Engineer: What is the target?

Analyst: It is 4a-hydroxytetrahydrobiopterin dehydratase from Candidatus Nanohaloarchaeota archaeon SVXNc. The site spans a helix end, a loop and neighboring strands, mixing acidic and hydrophobic side chains.

Engineer: Here is the target sequence: MSEEPLAEDEVDRKLQELEIWGQVGDKLATEIEFNSYKEAVFFANTVFSVAEKQFHHPKVTVEYGSVIIDVTTHEAEGLTEKDFAFAKEVEENLGEMDWS

The starting binder is this nanobody: QVQLVESGGGLVQAGGSLTLSCVASGRTNRIFSMGWFRQAPGKEREFVAAIKLRSGSTNYADSVKGRFTISRDDAKNTVYLQMNSLKPEETAVYYCAASMNPYWLDDIDNVEYWGQGTQVTVSS

Modelled complex:
Amino acid sequence: MSEEPLAEDEVDRKLQELEIWGQVGDKLATEIEFNSYKEAVFFANTVFSVAEKQFHHPKVTVEYGSVIIDVTTHEAEGLTEKDFAFAKEVEENLGEMDWS
Amino acid sequence: QVQLVESGGGLVQAGGSLTLSCVASGRTNRIFSMGWFRQAPGKEREFVAAIKLRSGSTNYADSVKGRFTISRDDAKNTVYLQMNSLKPEETAVYYCAASMNPYWLDDIDNVEYWGQGTQVTVSS
């Protein structure tokens, strides 16, 4: 049973509910800068935990002071509710982190 | 479907200040980030500053940190570049840049829309 991607207008509406995520083609993407590699690694591990919790897995690139995340629903060849649920939880976890 | 119009350029004495404005029109709800580049005669276009419109996060070229400030006005879809302590080598055409993708504009390949530019001349 294949999943159906969200319509463009629904994607636009859901994107407005997010602060750090944008659309690149059929993916949601974000680039987050950190003051250190340690902070980038810590956040990347949080992202992996969200991915396993939701059983929805992104591409994560960890650079010295940044994390780049791309997520999509491959079987739908586009964006679905799963992508937005994932993006929202990642954004919530970022906002809860103590960086001081 | 996005048009960018710069204003505020002109002639200023070294050590002086100038504020640039960029107004976006068209499909502005899709714009993720806006920023500024500059190009001096005979030089490549270089990154100056960027802001992500929804989060407010900013990024600056090292050469301008502490002297330039980028800010936004969401009600007008306008960004500002406050330039203080200007140096003669900052004489250039300043270009407004925008993108609908979430990546930082310090990589020029991420820029999707350009303004026509505004001349800034800093006399010694």
């Amino acid at each position: 049973m294949s999943e159906e991607p969200l319509a463009e207008d629904e994607v636009d509406r859901k994107l407005q509910e997010l602060e750090i995520w944008g659309q690149v083609g059929d993916k949601l993407a974000t680039e987050i800068e950190f003051n250190s590699y340690k902070e980038a690694v810590f956040f990347a591990n949080t992202v992996f935990s969200v991915a396993e919790k939701q059983f929805h897995h992104p591409k994560v690139t960890v650079e010295y002071g940044s994390v780049i995340i791309d997520v999509t629903t491959h079987e739908a060849e586009g964006l679905t509710e799963k992508d937005f649920a994932f993006a929202k939880e990642v954004e919530e976890n970022l906002g809860e982190m103590d960086w001081s | 479907q996005v048009q960018l119009v710069e204003s505020g350029g002109g002639l200023v004495q070294a050590g002086g200040s100038l504020t640039l404005s960029c107004v976006a029109s068209g499909r502005t709800n899709r714009i993720f980030s806006m920023g500024w580049f500059r190009q001096a005669p005979g030089k490549e276009r270089e990154f100056v500053a960027a802001i992500k419109l929804r989060s407010g996060s900013t990024n600056y070229a090292d050469s301008v940190k502490g002297r330039f400030t980028i800010s936004r006005d969401d009600a007008k879809n306008t960004v500002y570049l406050q330039m203080n302590s200007l140096k003669p080598e900052e004489t250039a055409v300043y270009y407004c840049a925008a993108s609908m993708n979430p990546y930082w504009l310090d990589d020029i390949d991420n820029v999707e829309y350009w303004g026509q530019g505004t001349q800034v001349t800093v006399s010694s």

How are its mutants judged?

Analyst: Each is compared with the working design, the best so far. All structures and outcomes come from computer prediction, and none is measured. Numbering runs sequentially along each chain, with no antibody scheme.

Engineer: Take P102Y with W104K, in the nanobody's CDR3. P102 rests on target G22, V24, A29 and T30. W104 lies against target E31 and E33, its backbone hydrogen-bonding to E31.

Analyst: Predicted binding is far weaker, with no reliable placement on the target. Both mutations replace close-fitting residues, so either could be responsible.

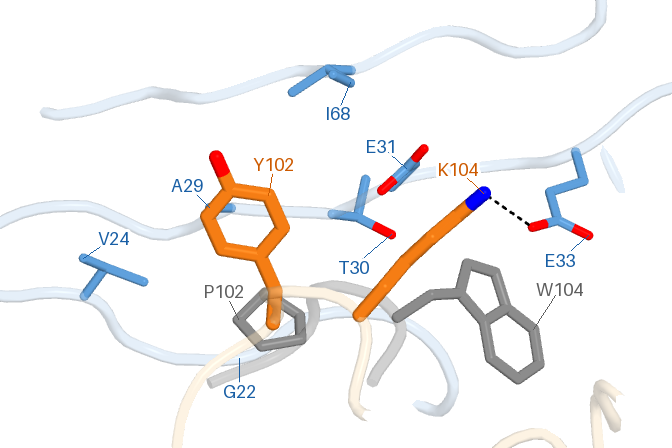
P102Y and W104K near target V24, A29, E31 and E33, with old side chains gray, new ones orange and target residues blue. Only one of the repeated predictions is pictured each time, with dashes for its possible hydrogen bonds; the text goes by what most predictions agree on, which may be fewer bonds.

Engineer: What about R30Y with Y103G? In CDR1, R30 makes a salt bridge to target D12. In CDR3, Y103 touches target V24 and A29 and hydrogen-bonds to D70.

Analyst: This mutant scores far below the working design, and its pose is uncertain. It gives up a charge and a ring, and glycine may also loosen the loop.

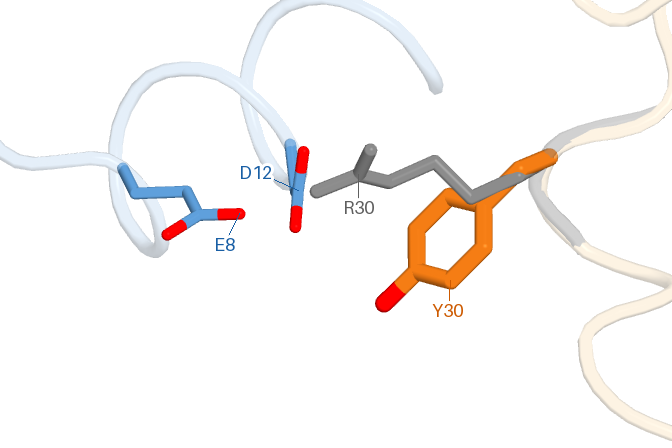
R30Y near target E8 and D12, with the mutant overlaid on the earlier design's pose.

Engineer: And N29R with W104D? The backbone of N29, in CDR1, hydrogen-bonds to target Q16, while W104 covers target E31 and E33.

Analyst: The pair is predicted to impair binding and yields no dependable pose. Aspartate beside two glutamates could be repelled, though its effect is not isolated.

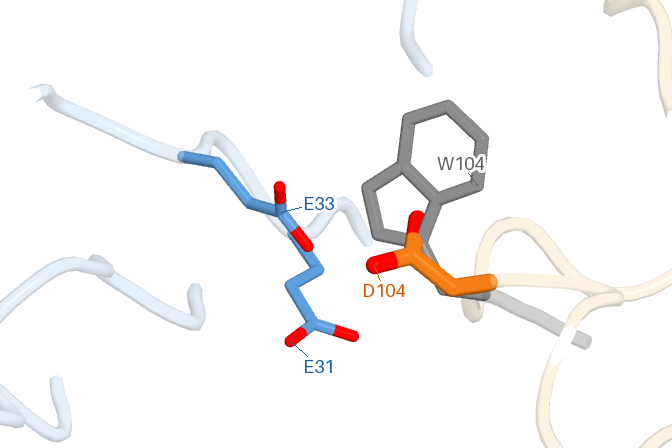
W104D beside target E31 and E33.

Engineer: How about F32S with Y103R? In CDR1, F32 sits on target I20, W21 and G22, and Y103 reaches target V24, A29 and D70.

Analyst: It is predicted to bind worse, without a settled position. Trading two aromatic rings for polar side chains probably costs hydrophobic contact, but the blame cannot be divided.

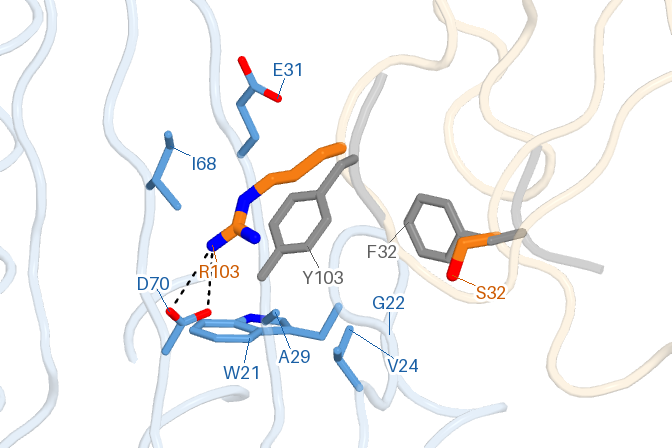
F32S and Y103R among target W21, G22, V24, A29 and D70.

Engineer: Suppose we try R30M and Y103M, at the residues that bond to target D12 and D70.

Analyst: That scores far below the working design and leaves the pose unresolved. Methionine can offer hydrophobic contact, but neither the salt bridge nor the hydroxyl's hydrogen bond. Which loss matters, if either, is unclear.

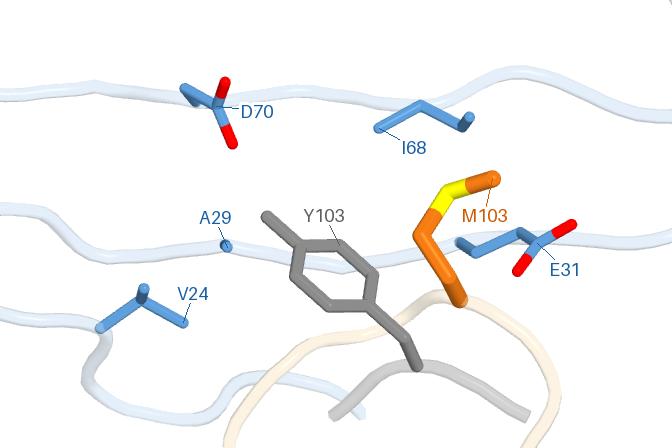
Y103M near target V24, A29 and D70.

Engineer: What does P102M do alone? The proline nestles against target G22, V24, A29 and T30.

Analyst: It is predicted to impair binding severely, and no convincing pose emerges. Proline is compact and restricts the backbone, so it probably both fits this shallow patch and shapes CDR3. A long, flexible methionine may do neither.

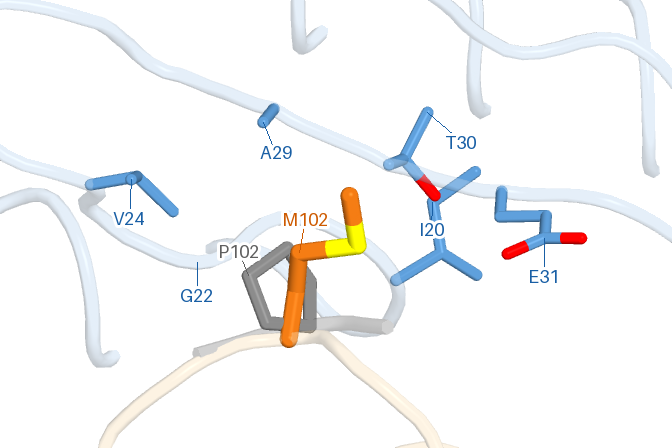
P102M against target G22, V24, A29 and T30.

Engineer: Next door is N101D. That asparagine only grazes target Q23 and V24.

Analyst: Predicted binding is weaker, and the placement becomes doubtful. Such light contact does not explain the loss. Added negative charge near an acidic target, or altered loop shape, might.

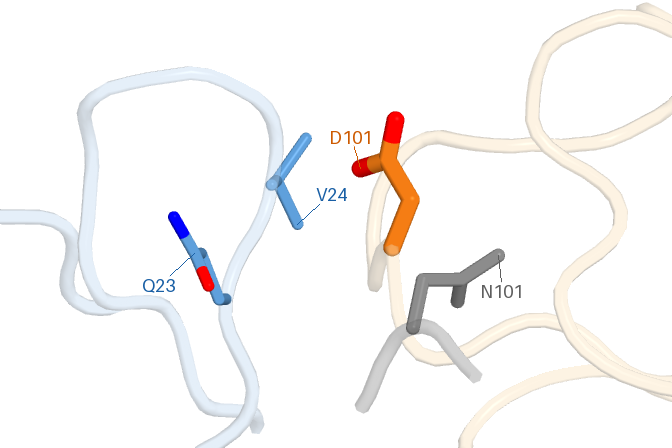
N101D beside target Q23 and V24.

Engineer: Consider K52H with P102D. In CDR2, K52 hydrogen-bonds to the backbone of target E31, and P102 occupies the patch around target V24 and A29.

Analyst: The mutant is predicted to bind much worse, with no trustworthy pose. Histidine has less reach than lysine, and aspartate brings charge to a largely nonpolar spot. Given P102M, losing the proline could be enough.

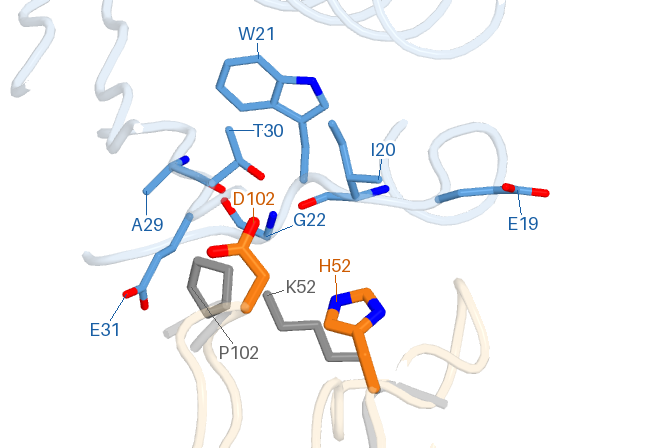
K52H and P102D near target G22, A29, T30 and E31, with the mutant overlaid on the earlier design's pose.

Engineer: What about Y103K alone, replacing the ring that contacts target V24, A29 and D70?

Analyst: It scores about level, so the working design stays. K103 just brushes target E31. Nanobody F32 and P102 lose touch with target G22, and K52 loses its hydrogen bond, while N29 gains contact with target D12. Lysine's charge may compensate on this acidic surface. Tyrosine appears replaceable, so its loss alone need not explain the earlier double mutants.

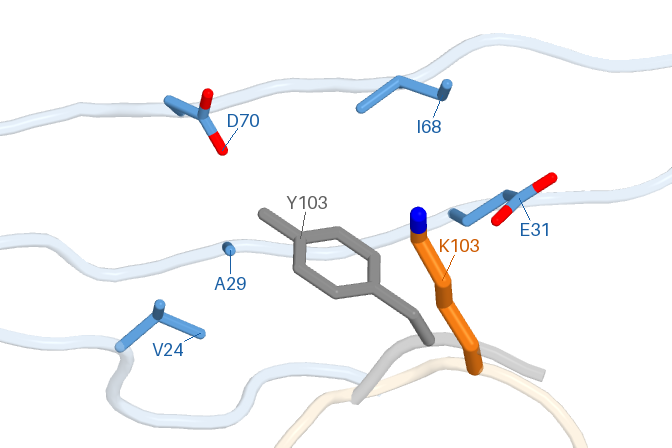
Y103K near target V24, A29, E31 and D70.

Engineer: Take S55A with D107N. In CDR2, S55 hardly meets target E19, and D107 in CDR3 has no lasting target contact.

Analyst: Together they are predicted to improve binding, and both enter the working design. A55 now rests against target E19, while N107 still makes no stable contact. The methyl may suit the glutamate's hydrocarbon stretch, and removing a negative charge may ease long-range repulsion.

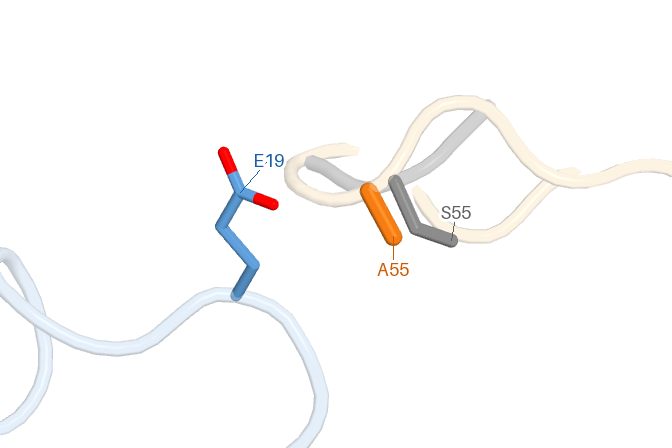
S55A beside target E19.

Engineer: Then K52R with R54F, both in CDR2? K52 bonds to the backbone of target E31. R54 hydrogen-bonds to target Q16 and the L15 backbone, and leans on Q16 and E19.

Analyst: Predicted binding is much weaker, and the pose is no longer clear. Phenylalanine cannot make arginine's side-chain hydrogen bonds, and arginine may be too bulky at 52. Either could account for it.

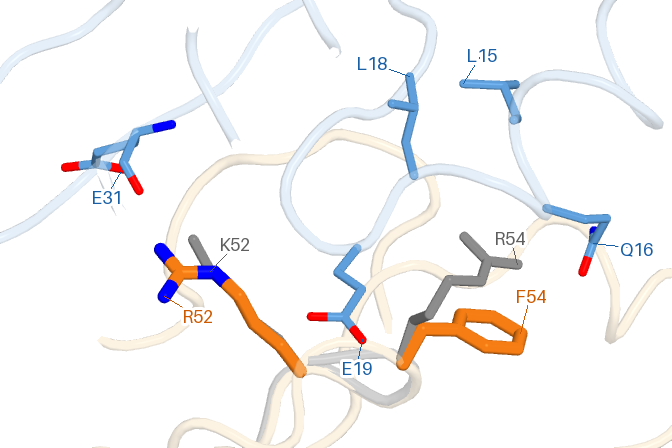
K52R and R54F near target L15, Q16, E19 and E31, with the mutant overlaid on the earlier design's pose.

Engineer: What if A55S restores the serine, where alanine lies against target E19?

Analyst: Predicted binding is essentially unchanged, and A55 stays. Serine again makes only glancing contact with E19. That contact seems to matter little, which points toward D107N as the likelier source of the earlier gain, though it is never tested alone.

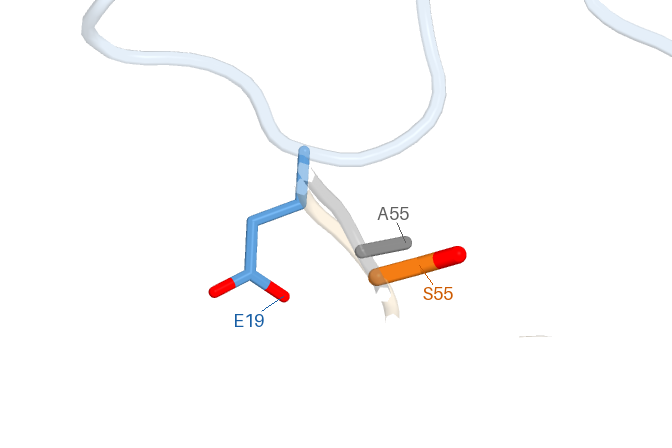
A55S next to target E19.

Engineer: How about N29D with D106E? N29 now only skims target Q16, and D106, in CDR3, sits near the like charge of target E33.

Analyst: This mutant scores above the working design and replaces it, carrying both mutations forward. D29 has no persistent contact, E106 remains near target E33, and nanobody R30 loses its salt bridge to target D12. The contacts do not explain the gain.

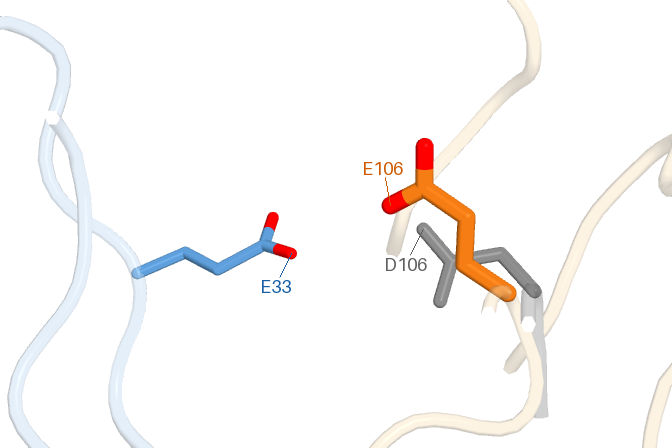
D106E near target E33.

Engineer: And E106S with D109N? E106 faces the negative charge of target E33, while D109, also in CDR3, has no regular target partner.

Analyst: It scores about the same, so neither is kept. Neither new residue holds a target contact. The like-charge pairing disappears and R30 regains its bridge to target D12, yet with no net benefit. Removing acidic residues is apparently no general recipe.

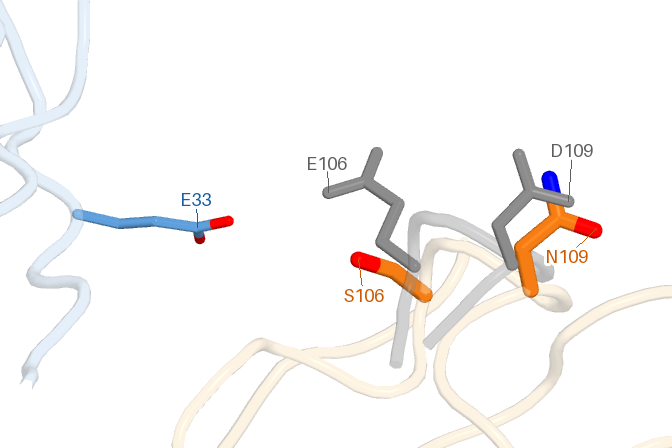
E106S and D109N, with target E33.

Engineer: What about R30Y by itself? In the working design, R30 has no consistent target contact.

Analyst: Predicted binding hardly moves, and R30 stays. Y30 finds no partner either, and nanobody R54 loses its contact with target E19. Position 30 seems tolerant here. That casts suspicion on Y103G in the earlier pair, although R30 has a salt bridge to lose in that background.

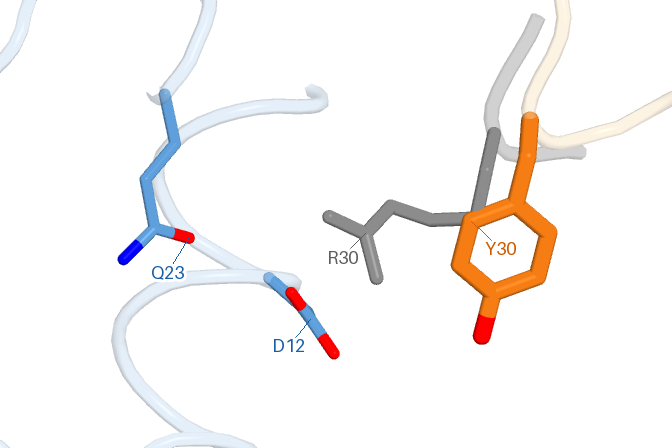
R30Y near target D12 and Q23.

Engineer: Take W104S. The tryptophan lies over target E31 and E33, with hydrogen bonds to E31 involving each residue's backbone.

Analyst: Predicted binding is stronger, and S104 joins the working design. It still touches target E31, keeps its own backbone bond there, and adds a hydrogen bond to E33. Nanobody K52 gains a salt bridge to E33, N59 switches from hydrogen-bonding to resting against it, and E106 no longer crowds its charge. Y103 also reaches target I68. A small, neutral hydroxyl probably gives E33 a partner while making room for the lysine.

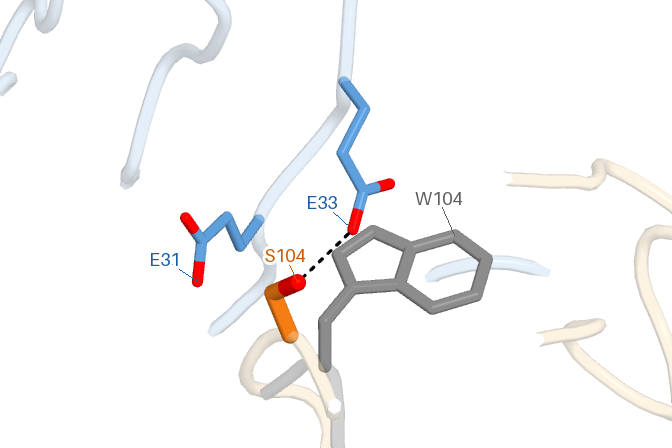
W104S beside target E31 and E33.

Engineer: And F32E, where the ring sits on target I20 and W21?

Analyst: It is predicted to bind worse, so F32 stays. E32 scarcely reaches target W21 and G22. Nanobody K52 loses its salt bridge, and R54 trades its contacts with target Q16 for a hydrogen bond to the W21 backbone. A carboxylate likely suits this hydrophobic patch poorly, and the disturbance seems to spread to CDR2.

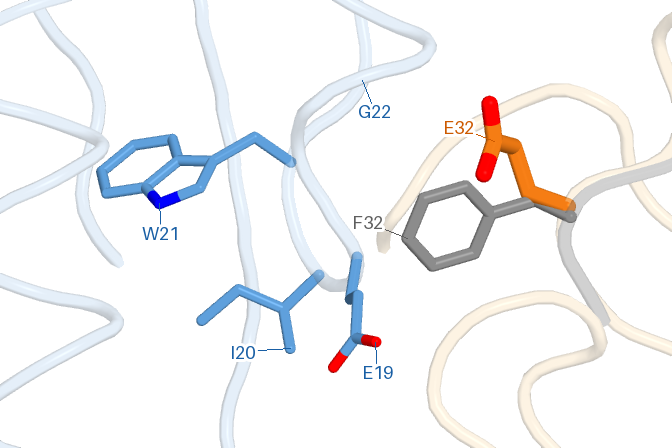
F32E near target I20, W21 and G22.

Engineer: Which design is best overall?

Analyst: The one carrying N29D, S55A, W104S, D106E and D107N. It scores far above the start, though confidence in its predicted interface is only moderate. Its sequence is: QVQLVESGGGLVQAGGSLTLSCVASGRTDRIFSMGWFRQAPGKEREFVAAIKLRAGSTNYADSVKGRFTISRDDAKNTVYLQMNSLKPEETAVYYCAASMNPYSLENIDNVEYWGQGTQVTVSS

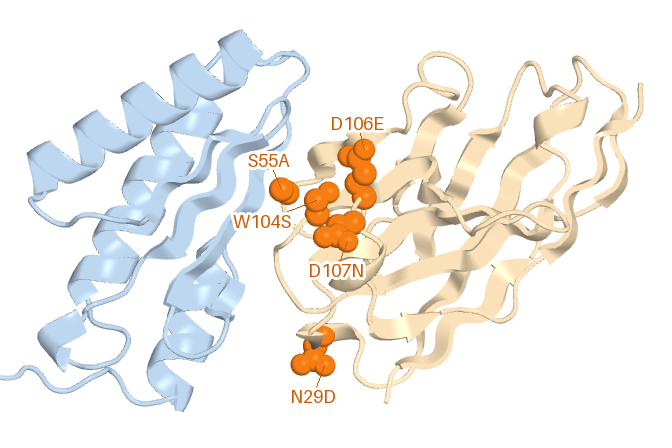
The whole final complex, with the target pale blue, the binder pale orange and side chains that differ from the start as orange spheres.

Engineer: So what does this target want from a binder?

Analyst: The predictions favor a compact proline at nanobody 102, against target G22, V24, A29 and T30, and a hydrophobic ring at 32, on target I20 and W21. At 104 they favor small, polar serine over tryptophan, bonding to target E31 and E33 alongside K52. R54 supplies hydrogen bonds to the backbone of target Q16 and L18, though the evidence for keeping K52 and R54 comes only from paired mutations. Y103 covers target V24, A29 and I68 and bonds to D70, but lysine scores similarly in the starting background. Positions 30 and 55 tolerate the single swaps tried, and neutral asparagine may help at 107.

The predictions argue against replacing P102 or placing acidic side chains at 32 or 101. Charged residues at 104 are also suspect, though they appear only in pairs. Negative charge is best judged position by position, since the top design carries D29 and E106.